The target was a protein adenylyltransferase, represented by this sequence: MKTLNEIKKILLEHKQELKEKYKVKSIAIFGSYARGEQTEKSDIDILVEFYEPIGLKIVDLRDYLEEILNIKVDLITKNSIQNPYIKKSIEEDLIYV

The starting design was a 65-residue minibinder: SESLMMRRFKAARKATLEVGDEVKRRAAEEGLSKQGDRELVFKVARKKAKATGLNLPPFVPQFLN

Folding the sequences together gives this model.
């Protein structure tokens, strides 16, 4: 089971490709991995913001993140959060890379 | 532990990406243009929402840009 620091290192190492290929403007970890409460079965919660819309390539981005992390990824886009209680809960845990 | 609201939100997000998976598979099989992709996206999303009971339509627009 990977630690938060190991995950941050991997994301940082791939940050240029995330920007160039997938148009990722910002990437953050939240949820159980950000709080240190993850189990071996936990999906990692990742929040992304894009420089421009990427359409169906978001599916490819999810697959790419799962490949480099070897963890199932729950990928959430910043613009998809409309419920203020959900937004506040996520913002409390955010750890940007 | 997570609230029920957060779990339902994450389930809807996960199911929405599964819609994306299915759309890509069907577009490849059917040779659809970009215009057909839009209608295919909504068709798959409605079917998935009906099958799961999840509120997917708020997330679908991300696929259409």
């Amino acid at each position: 089971m990977k630690t938060l620091n190991e995950i941050k290192k991997i994301l940082l190492e791939h940050k240029q490709e995330l920007k160039e290929k997938y148009k990722v403007k910002s990437i953050a970890i939240f949820g159980s991995y950000a709080r240190g409460e993850q189990t071996e079965k936990s999906d990692i919660d990742i929040l992304v913001e894009f420089y421009e819309p990427i359409g169906l390539k978001i599916v490819d981005l999810r697959d790419y993140l799962e490949e480099i992390l070897n963890i199932k990824v729950d990928l959430i886009t910043k613009n998809s959060i409309q419920n203020p209680y959900i937004k506040k809960s996520i913002e409390e845990d955010l750890i940007y890379v | 532990s997570e609230s029920l609201m957060m779990r339902r939100f994450k389930a809807a997000r996960k199911a929405t990406l599964e819609v994306g998976d299915e759309v890509k598979r069907r577009a490849a099989e059917e040779g659809l243009s970009k215009q057909g992709d839009r209608e295919l996206v909504f068709k798959v999303a409605r079917k998935k929402a009906k099958a799961t009971g999840l509120n997917l339509p708020p997330f679908v627009p991300q696929f259409l840009n």

The site on the target combined several hydrophobic surfaces: Leu56, Ile58 and Val59 on a helix, Ile76 on a strand, and Ile86 and Ile90 on another helix. Charged residues, including Asp45, Asp60, Arg62 and Asp74, lay alongside them. The binder met this site with its first helix and with the region running from its third helix into the C-terminal tail. All structures and outcomes described here were computed, and binding was never measured. Each variant was compared with its parent sequence, the best design at that point.

Lys14→Tyr, in the binder's first helix, was predicted to impair binding severely. The lysine had only grazed target Asp43, yet with tyrosine the binder could not be placed with confidence. Losing a positive charge near an acidic surface may have contributed, although so slight a contact did not explain the size of the effect.

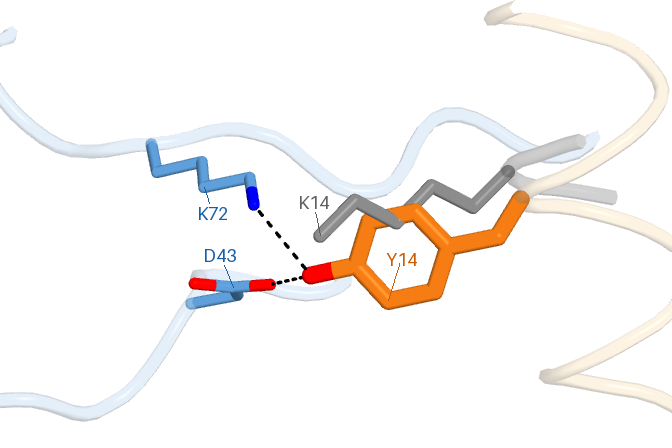
Lys14→Tyr near target Asp43 and Lys72, with the old side chain in gray, the new one in orange and target residues in blue. Each close-up shows one of several predicted models, with close polar atoms joined by dashes; the description keeps to bonds found in a majority of the models.

The mutation Phe9→Leu, in the same helix, was expected to hurt greatly. Phenylalanine had rested against target Ile76 and Ile86, and the variant had no reliable bound arrangement. Leucine is also hydrophobic, but it probably lacked the reach and broad face needed to span the two isoleucines.

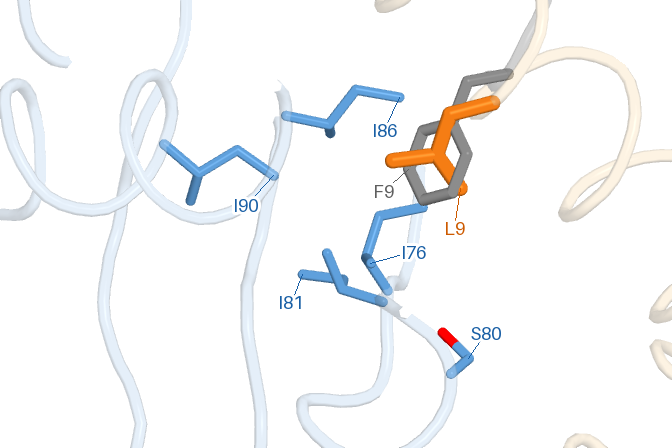
Phe9→Leu among target Ile76, Ser80, Ile81, Ile86 and Ile90.

With Phe9→Val, binding was again predicted to weaken sharply. No dependable complex emerged once the ring between target Ile76 and Ile86 was gone. Valine is shorter than leucine, and its β-branching is unfavorable in helices, so both packing and helix stability may have suffered.

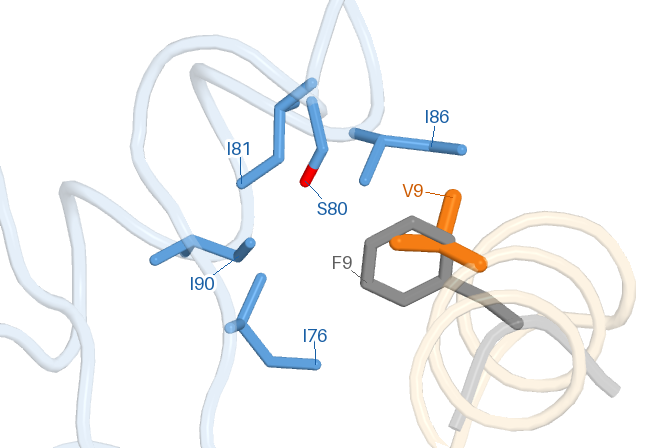
Phe9→Val with target Ile76, Ile81, Ile86 and Ile90.

Lys10→Leu, one position along, was predicted to diminish binding. The lysine had lain against target Asp45 and formed a salt bridge with it, whereas leucine contacted target Ile76. Elsewhere, binder Phe63 lost touch with target Leu56. The new hydrophobic contact apparently did not repay the loss of the charge pair.

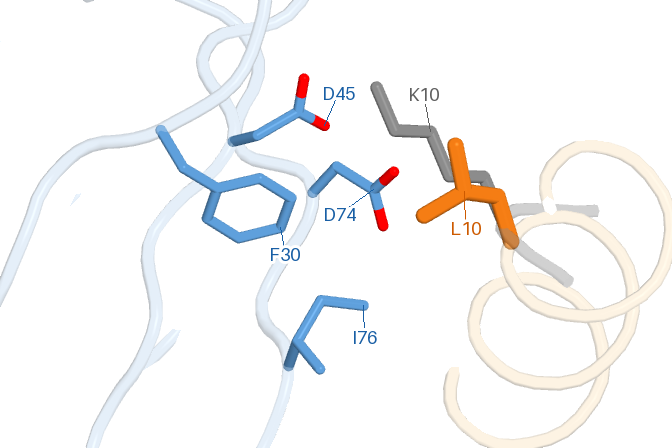
Lys10→Leu beside target Phe30, Asp45, Asp74 and Ile76.

The Phe9→Gln mutation was predicted to be highly damaging. In place of the packing against target Ile76 and Ile86, it left the binder's position uncertain. Glutamine has length, but its polar amide was presumably a poor partner for side chains that offer no hydrogen bonds.

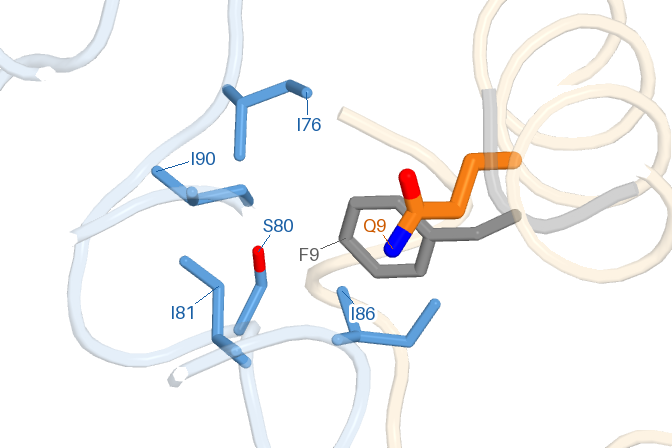
Phe9→Gln, with the variant superimposed on the parent's pose, near target Ile76, Ile81, Ile86 and Ile90.

Lys10→Tyr was expected to hurt binding. The ring lay against target Phe30 and Asp45 but could not reproduce the lysine's salt bridge. Binder Phe9 gained contact with target Ile90, while binder Leu17 lost target Ile58. As with leucine, added packing seemed a poor exchange for positive charge, and the starting design remained the parent sequence.

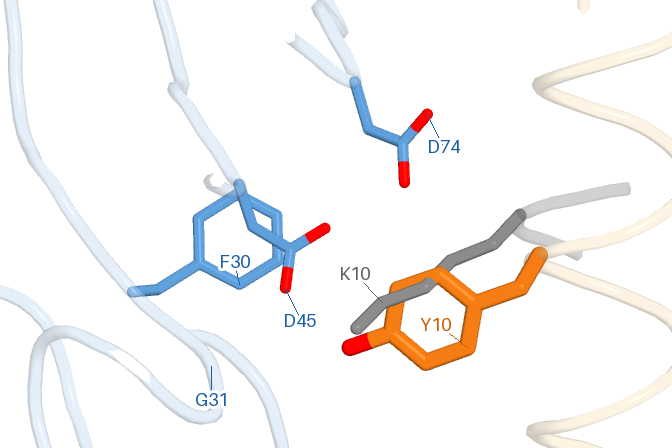
Lys10→Tyr beside target Phe30, Gly31, Asp45 and Asp74.

Asp21→Glu in the first helix and Phe63→Leu in the third were introduced together, and the pair was predicted to boost binding substantially. Glu21 kept the salt bridge to target Arg62, added packing against target Val59 and no longer had the aspartate's close approach to the like charge of target Asp63. Leu63 retained target Leu56 but gave up the ring's contact with target Ile58. Binder Gln62 now touched and hydrogen-bonded to target Thr77, and binder Arg13 bonded to the backbone of target Leu75, although binder Lys10 lost its packing against target Asp45. The longer acid and smaller hydrophobe may have let the helices settle better, but neither mutation could be credited alone. This variant became the parent sequence.

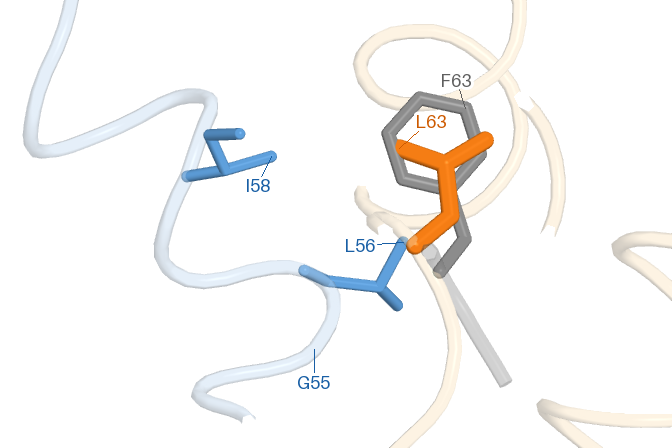
Phe63→Leu near target Gly55, Leu56 and Ile58.

In the tail, Leu64→Arg combined with Asn65→Leu was predicted to weaken binding. Both positions made only glancing contacts before and after, mostly with the target loop from Pro53 to Gly55. Farther away, binder Arg13 exchanged its backbone hydrogen bond for contact with target Ser80, which binder Phe59 lost, and binder Glu21 left target Val59. The cost may therefore have come from a shift in the binder's seating.

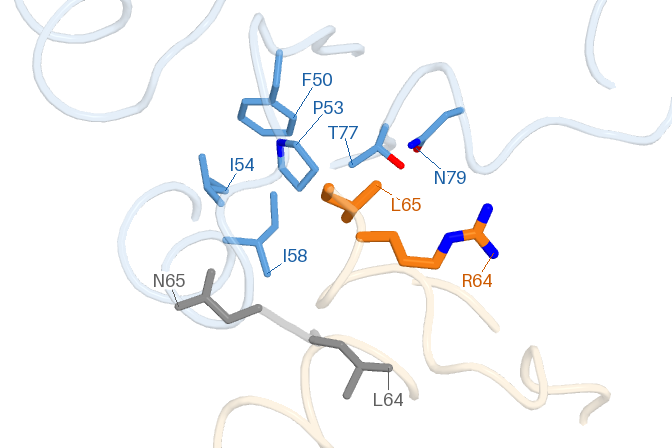
Leu64→Arg and Asn65→Leu, with the parent binder superimposed on the new pose, near target Pro53, Ile54, Thr77 and Asn79.

Pairing Lys24→Ile with Leu63→Asn was predicted to impair binding severely. Lys24 had covered target Leu56 and Val59 while forming a salt bridge with target Asp60, and Leu63 had also leaned on that leucine. The variant gave no trustworthy pose. Losing the charge, placing an amide against a hydrophobic surface, or both could have been responsible.

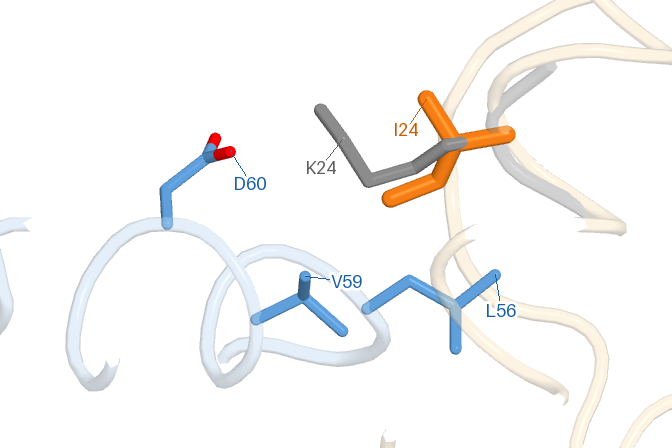
Lys24→Ile with target Leu56, Val59 and Asp60.

Lys14→Arg was predicted to be tolerated, with no clear gain. In this parent sequence the lysine formed a salt bridge with target Asp43, and arginine reached target Asp74 as well. Taken with the tyrosine variant, this suggested that keeping a positive charge mattered more than adding a partner. Lysine was retained.

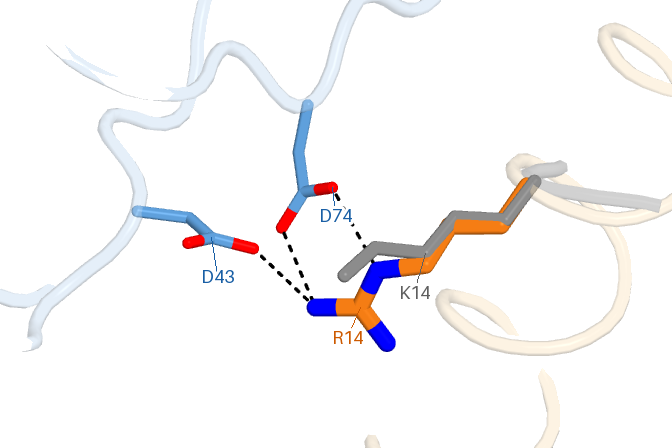
Lys14→Arg with target Asp43 and Asp74.

The double mutation Phe9→Ile and Lys24→Asp was expected to hurt greatly. Phe9 had contacted target Ile76, Ile81 and Ile86, and Lys24 had engaged target Leu56, Val59 and Asp60; without them, no binding mode was reliably defined. One mutation removed the aromatic ring and the other put an acid where it could repel target Asp60, so either was a plausible cause.

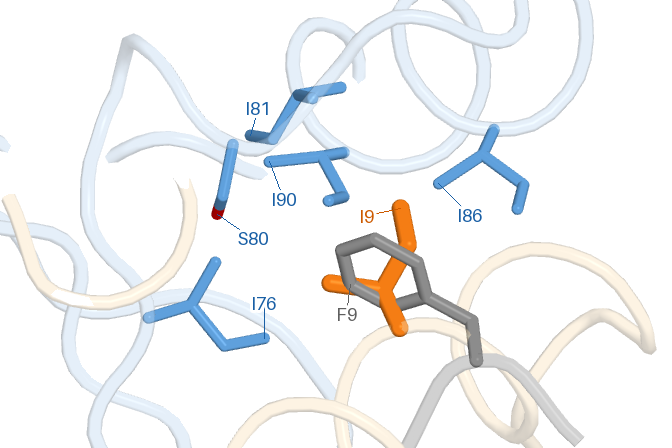
Phe9→Ile, with the variant superimposed on the parent's pose, among target Ile76, Ile81, Ile86 and Ile90.

Val23→Leu, in the first helix, was predicted to diminish binding markedly. Both side chains touched target Leu56, but binder Arg13 lost its hydrogen bond to target Leu75, and binder Leu17 and Phe59 parted from target Val59 and Ser80, respectively. In a snug position, one extra carbon may have been enough to displace the binder.

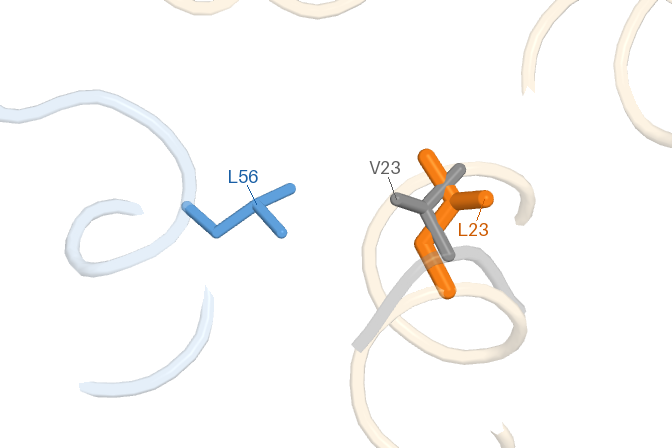
Val23→Leu beside target Leu56.

Asp37→Val, in the second helix, was predicted to improve binding. Aspartate and valine each merely brushed target Leu56, so direct contacts did not account for the gain. Removing a charge from the edge of a hydrophobic patch may have made that patch easier to bury. The mutation was carried forward in the parent sequence.

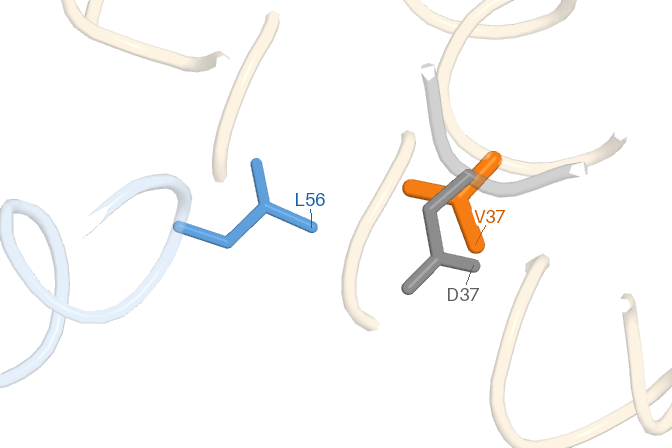
Asp37→Val near target Leu56.

Arg13→Ala, in the first helix, was expected to help. Arginine had packed against target Leu75 and Ile76 and hydrogen-bonded to the backbone of the former, while alanine scarcely reached either. Binder Lys10, however, regained its packing against target Asp45. Confining a long, charged side chain may have cost more than its contacts returned, and alanine also favors helices. Ala13 joined the parent sequence.

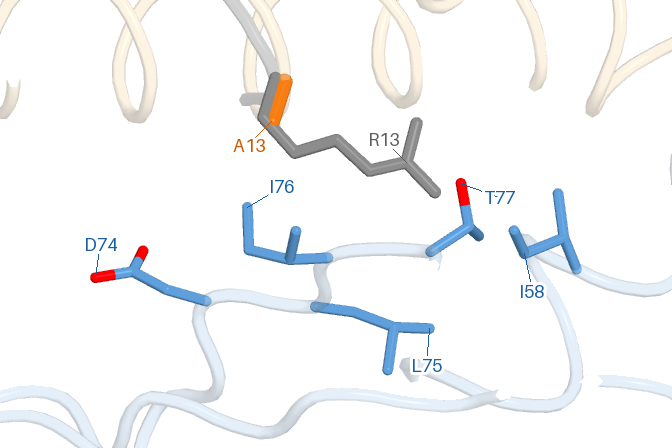
Arg13→Ala with target Ile58, Asp74, Leu75, Ile76 and Thr77.

Phe59→Asp in the third helix, together with Asn65→Met, was predicted to be very damaging. Position 59 traded packing against target Ser80 for contact and a hydrogen bond with target Thr77, while binder Gln62 lost its own bond to that threonine and its contact with target Ile58. Met65 touched target Pro53 but lacked the asparagine's hydrogen bond to the backbone of target Gly55. Aspartate may have competed with binder Gln62, though the effects of the two mutations were not separated.

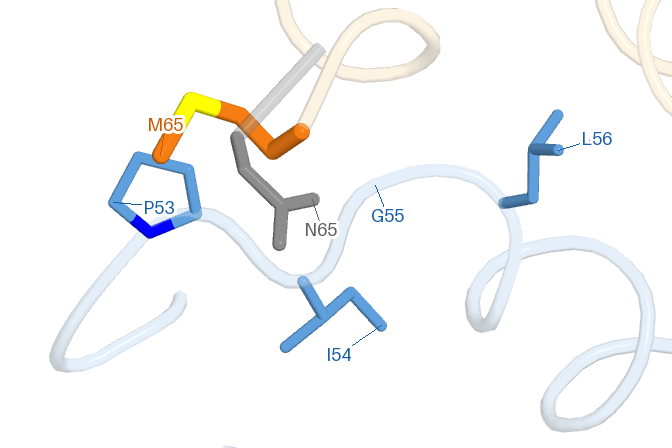
Asn65→Met alongside target Pro53, Ile54, Gly55 and Leu56.

Near the N terminus, Glu2→Leu was predicted to leave binding essentially unchanged. It removed a negative charge close to target Asp45 and made contact with target Tyr85 and Ser89, but binder Met5 lost target Ile86. These changes may have offset one another, and the mutation was not kept.

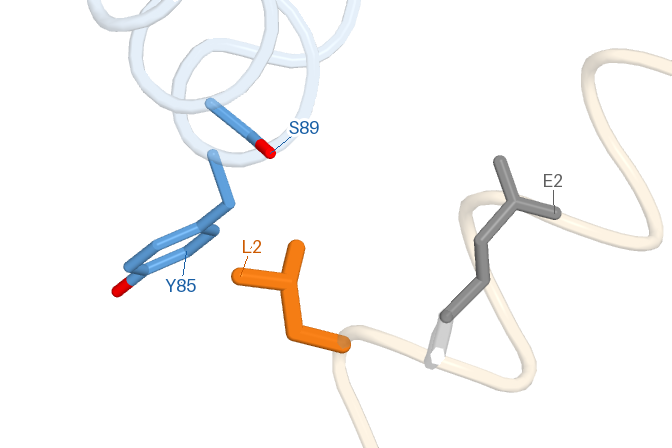
Glu2→Leu, with the parent binder superimposed on the new pose, near target Tyr85 and Ser89.

Gly20→Asn, in the first helix, was predicted to weaken binding greatly. Glycine had lightly touched target Leu56 and Val59, whereas asparagine pressed against target Leu56 and Ile58. In the third helix, binder Phe59 lost target Ser80, and binder Gln62 lost both target Ile58 and its hydrogen bond to target Thr77. The absence of a side chain had probably allowed a close approach that asparagine obstructed.

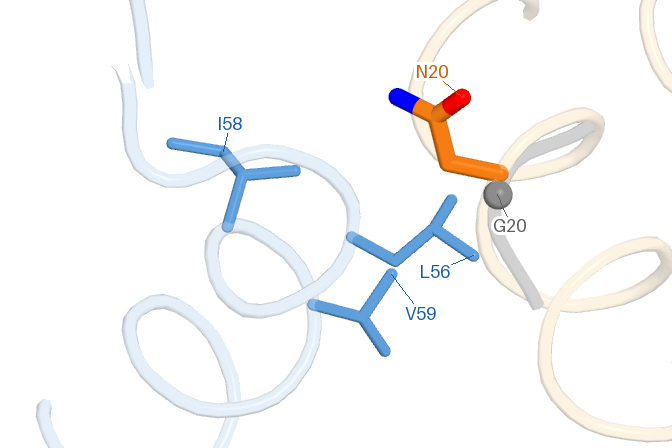
Gly20→Asn with target Leu56, Ile58 and Val59.

For Leu63→Arg, the prediction was severely impaired binding. Leucine had rested on target Leu56, but arginine lay against target Pro53 instead, and binder Pro58 and Phe59 lost target Gln82 and Ser80, respectively. A long, charged side chain seemed ill suited to this hydrophobic position and may have unseated the third helix.

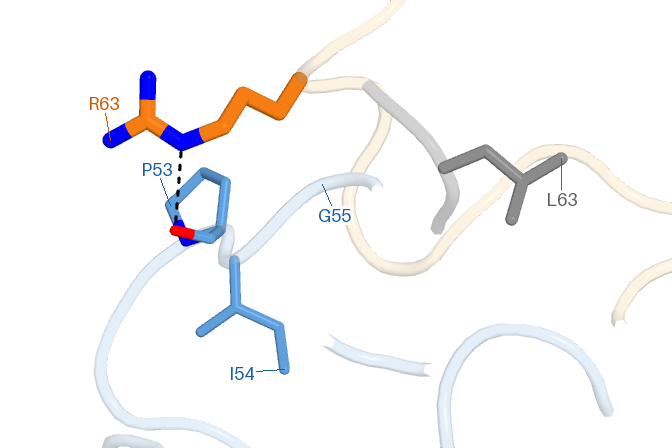
Leu63→Arg, with the parent binder superimposed on the new pose, near target Pro53, Ile54 and Gly55.

Glu21→Gln was predicted to be roughly neutral. The salt bridge to target Arg62 became a hydrogen bond, and glutamine packed against target Val59, which the glutamate in this parent sequence did not. Binder Lys14 also gained salt bridges to target Asp43 and Asp74. A polar group with the same reach apparently served about as well as the acid, and Glu21 was retained.

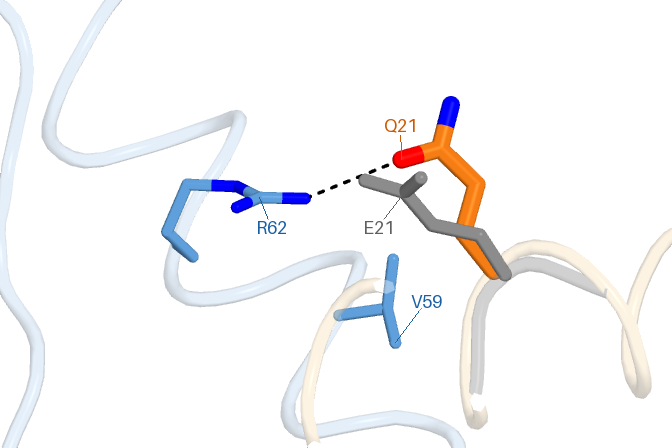
Glu21→Gln with target Val59 and Arg62.

The best design overall carried Arg13→Ala, Asp21→Glu, Asp37→Val and Phe63→Leu. It was predicted to bind far better than the starting design, through a confidently modelled interface, and had this sequence: SESLMMRRFKAAAKATLEVGEEVKRRAAEEGLSKQGVRELVFKVARKKAKATGLNLPPFVPQLLN

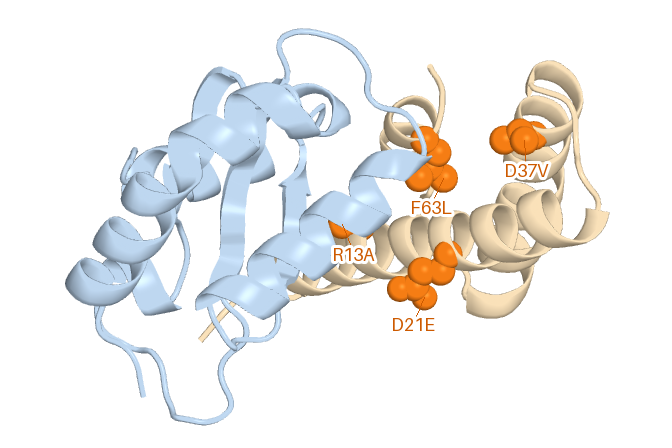
The whole final complex, with the target in pale blue, the binder in pale orange and side chains that differ from the start as orange spheres.

Taken together, the predictions favored a binder that covered two hydrophobic patches. At target Ile76, Ile81, Ile86 and Ile90, they called for the aromatic ring of binder Phe9, accompanied by Met5 and Met6; smaller aliphatic or polar replacements for the ring fared badly. Around target Leu56, Ile58 and Val59, they favored a close fit from binder Leu17, Gly20, Val23 and Leu63. Added bulk at positions 20 and 23, or arginine at 63, was strongly disfavored.

Around these patches, the predictions favored positive side chains at binder positions 10, 14 and 24, facing target Asp45, Asp43 and Asp60, respectively, although position 24 was changed only alongside other mutations. Glutamate or glutamine at binder position 21 suited target Arg62. Binder Phe59 against target Ser80 and the hydrogen bond from binder Gln62 to target Thr77 appeared worth preserving, since their loss recurred in poorer variants. At binder positions 13 and 37, small nonpolar residues were preferred to the original charged ones, even though they made little contact with the target.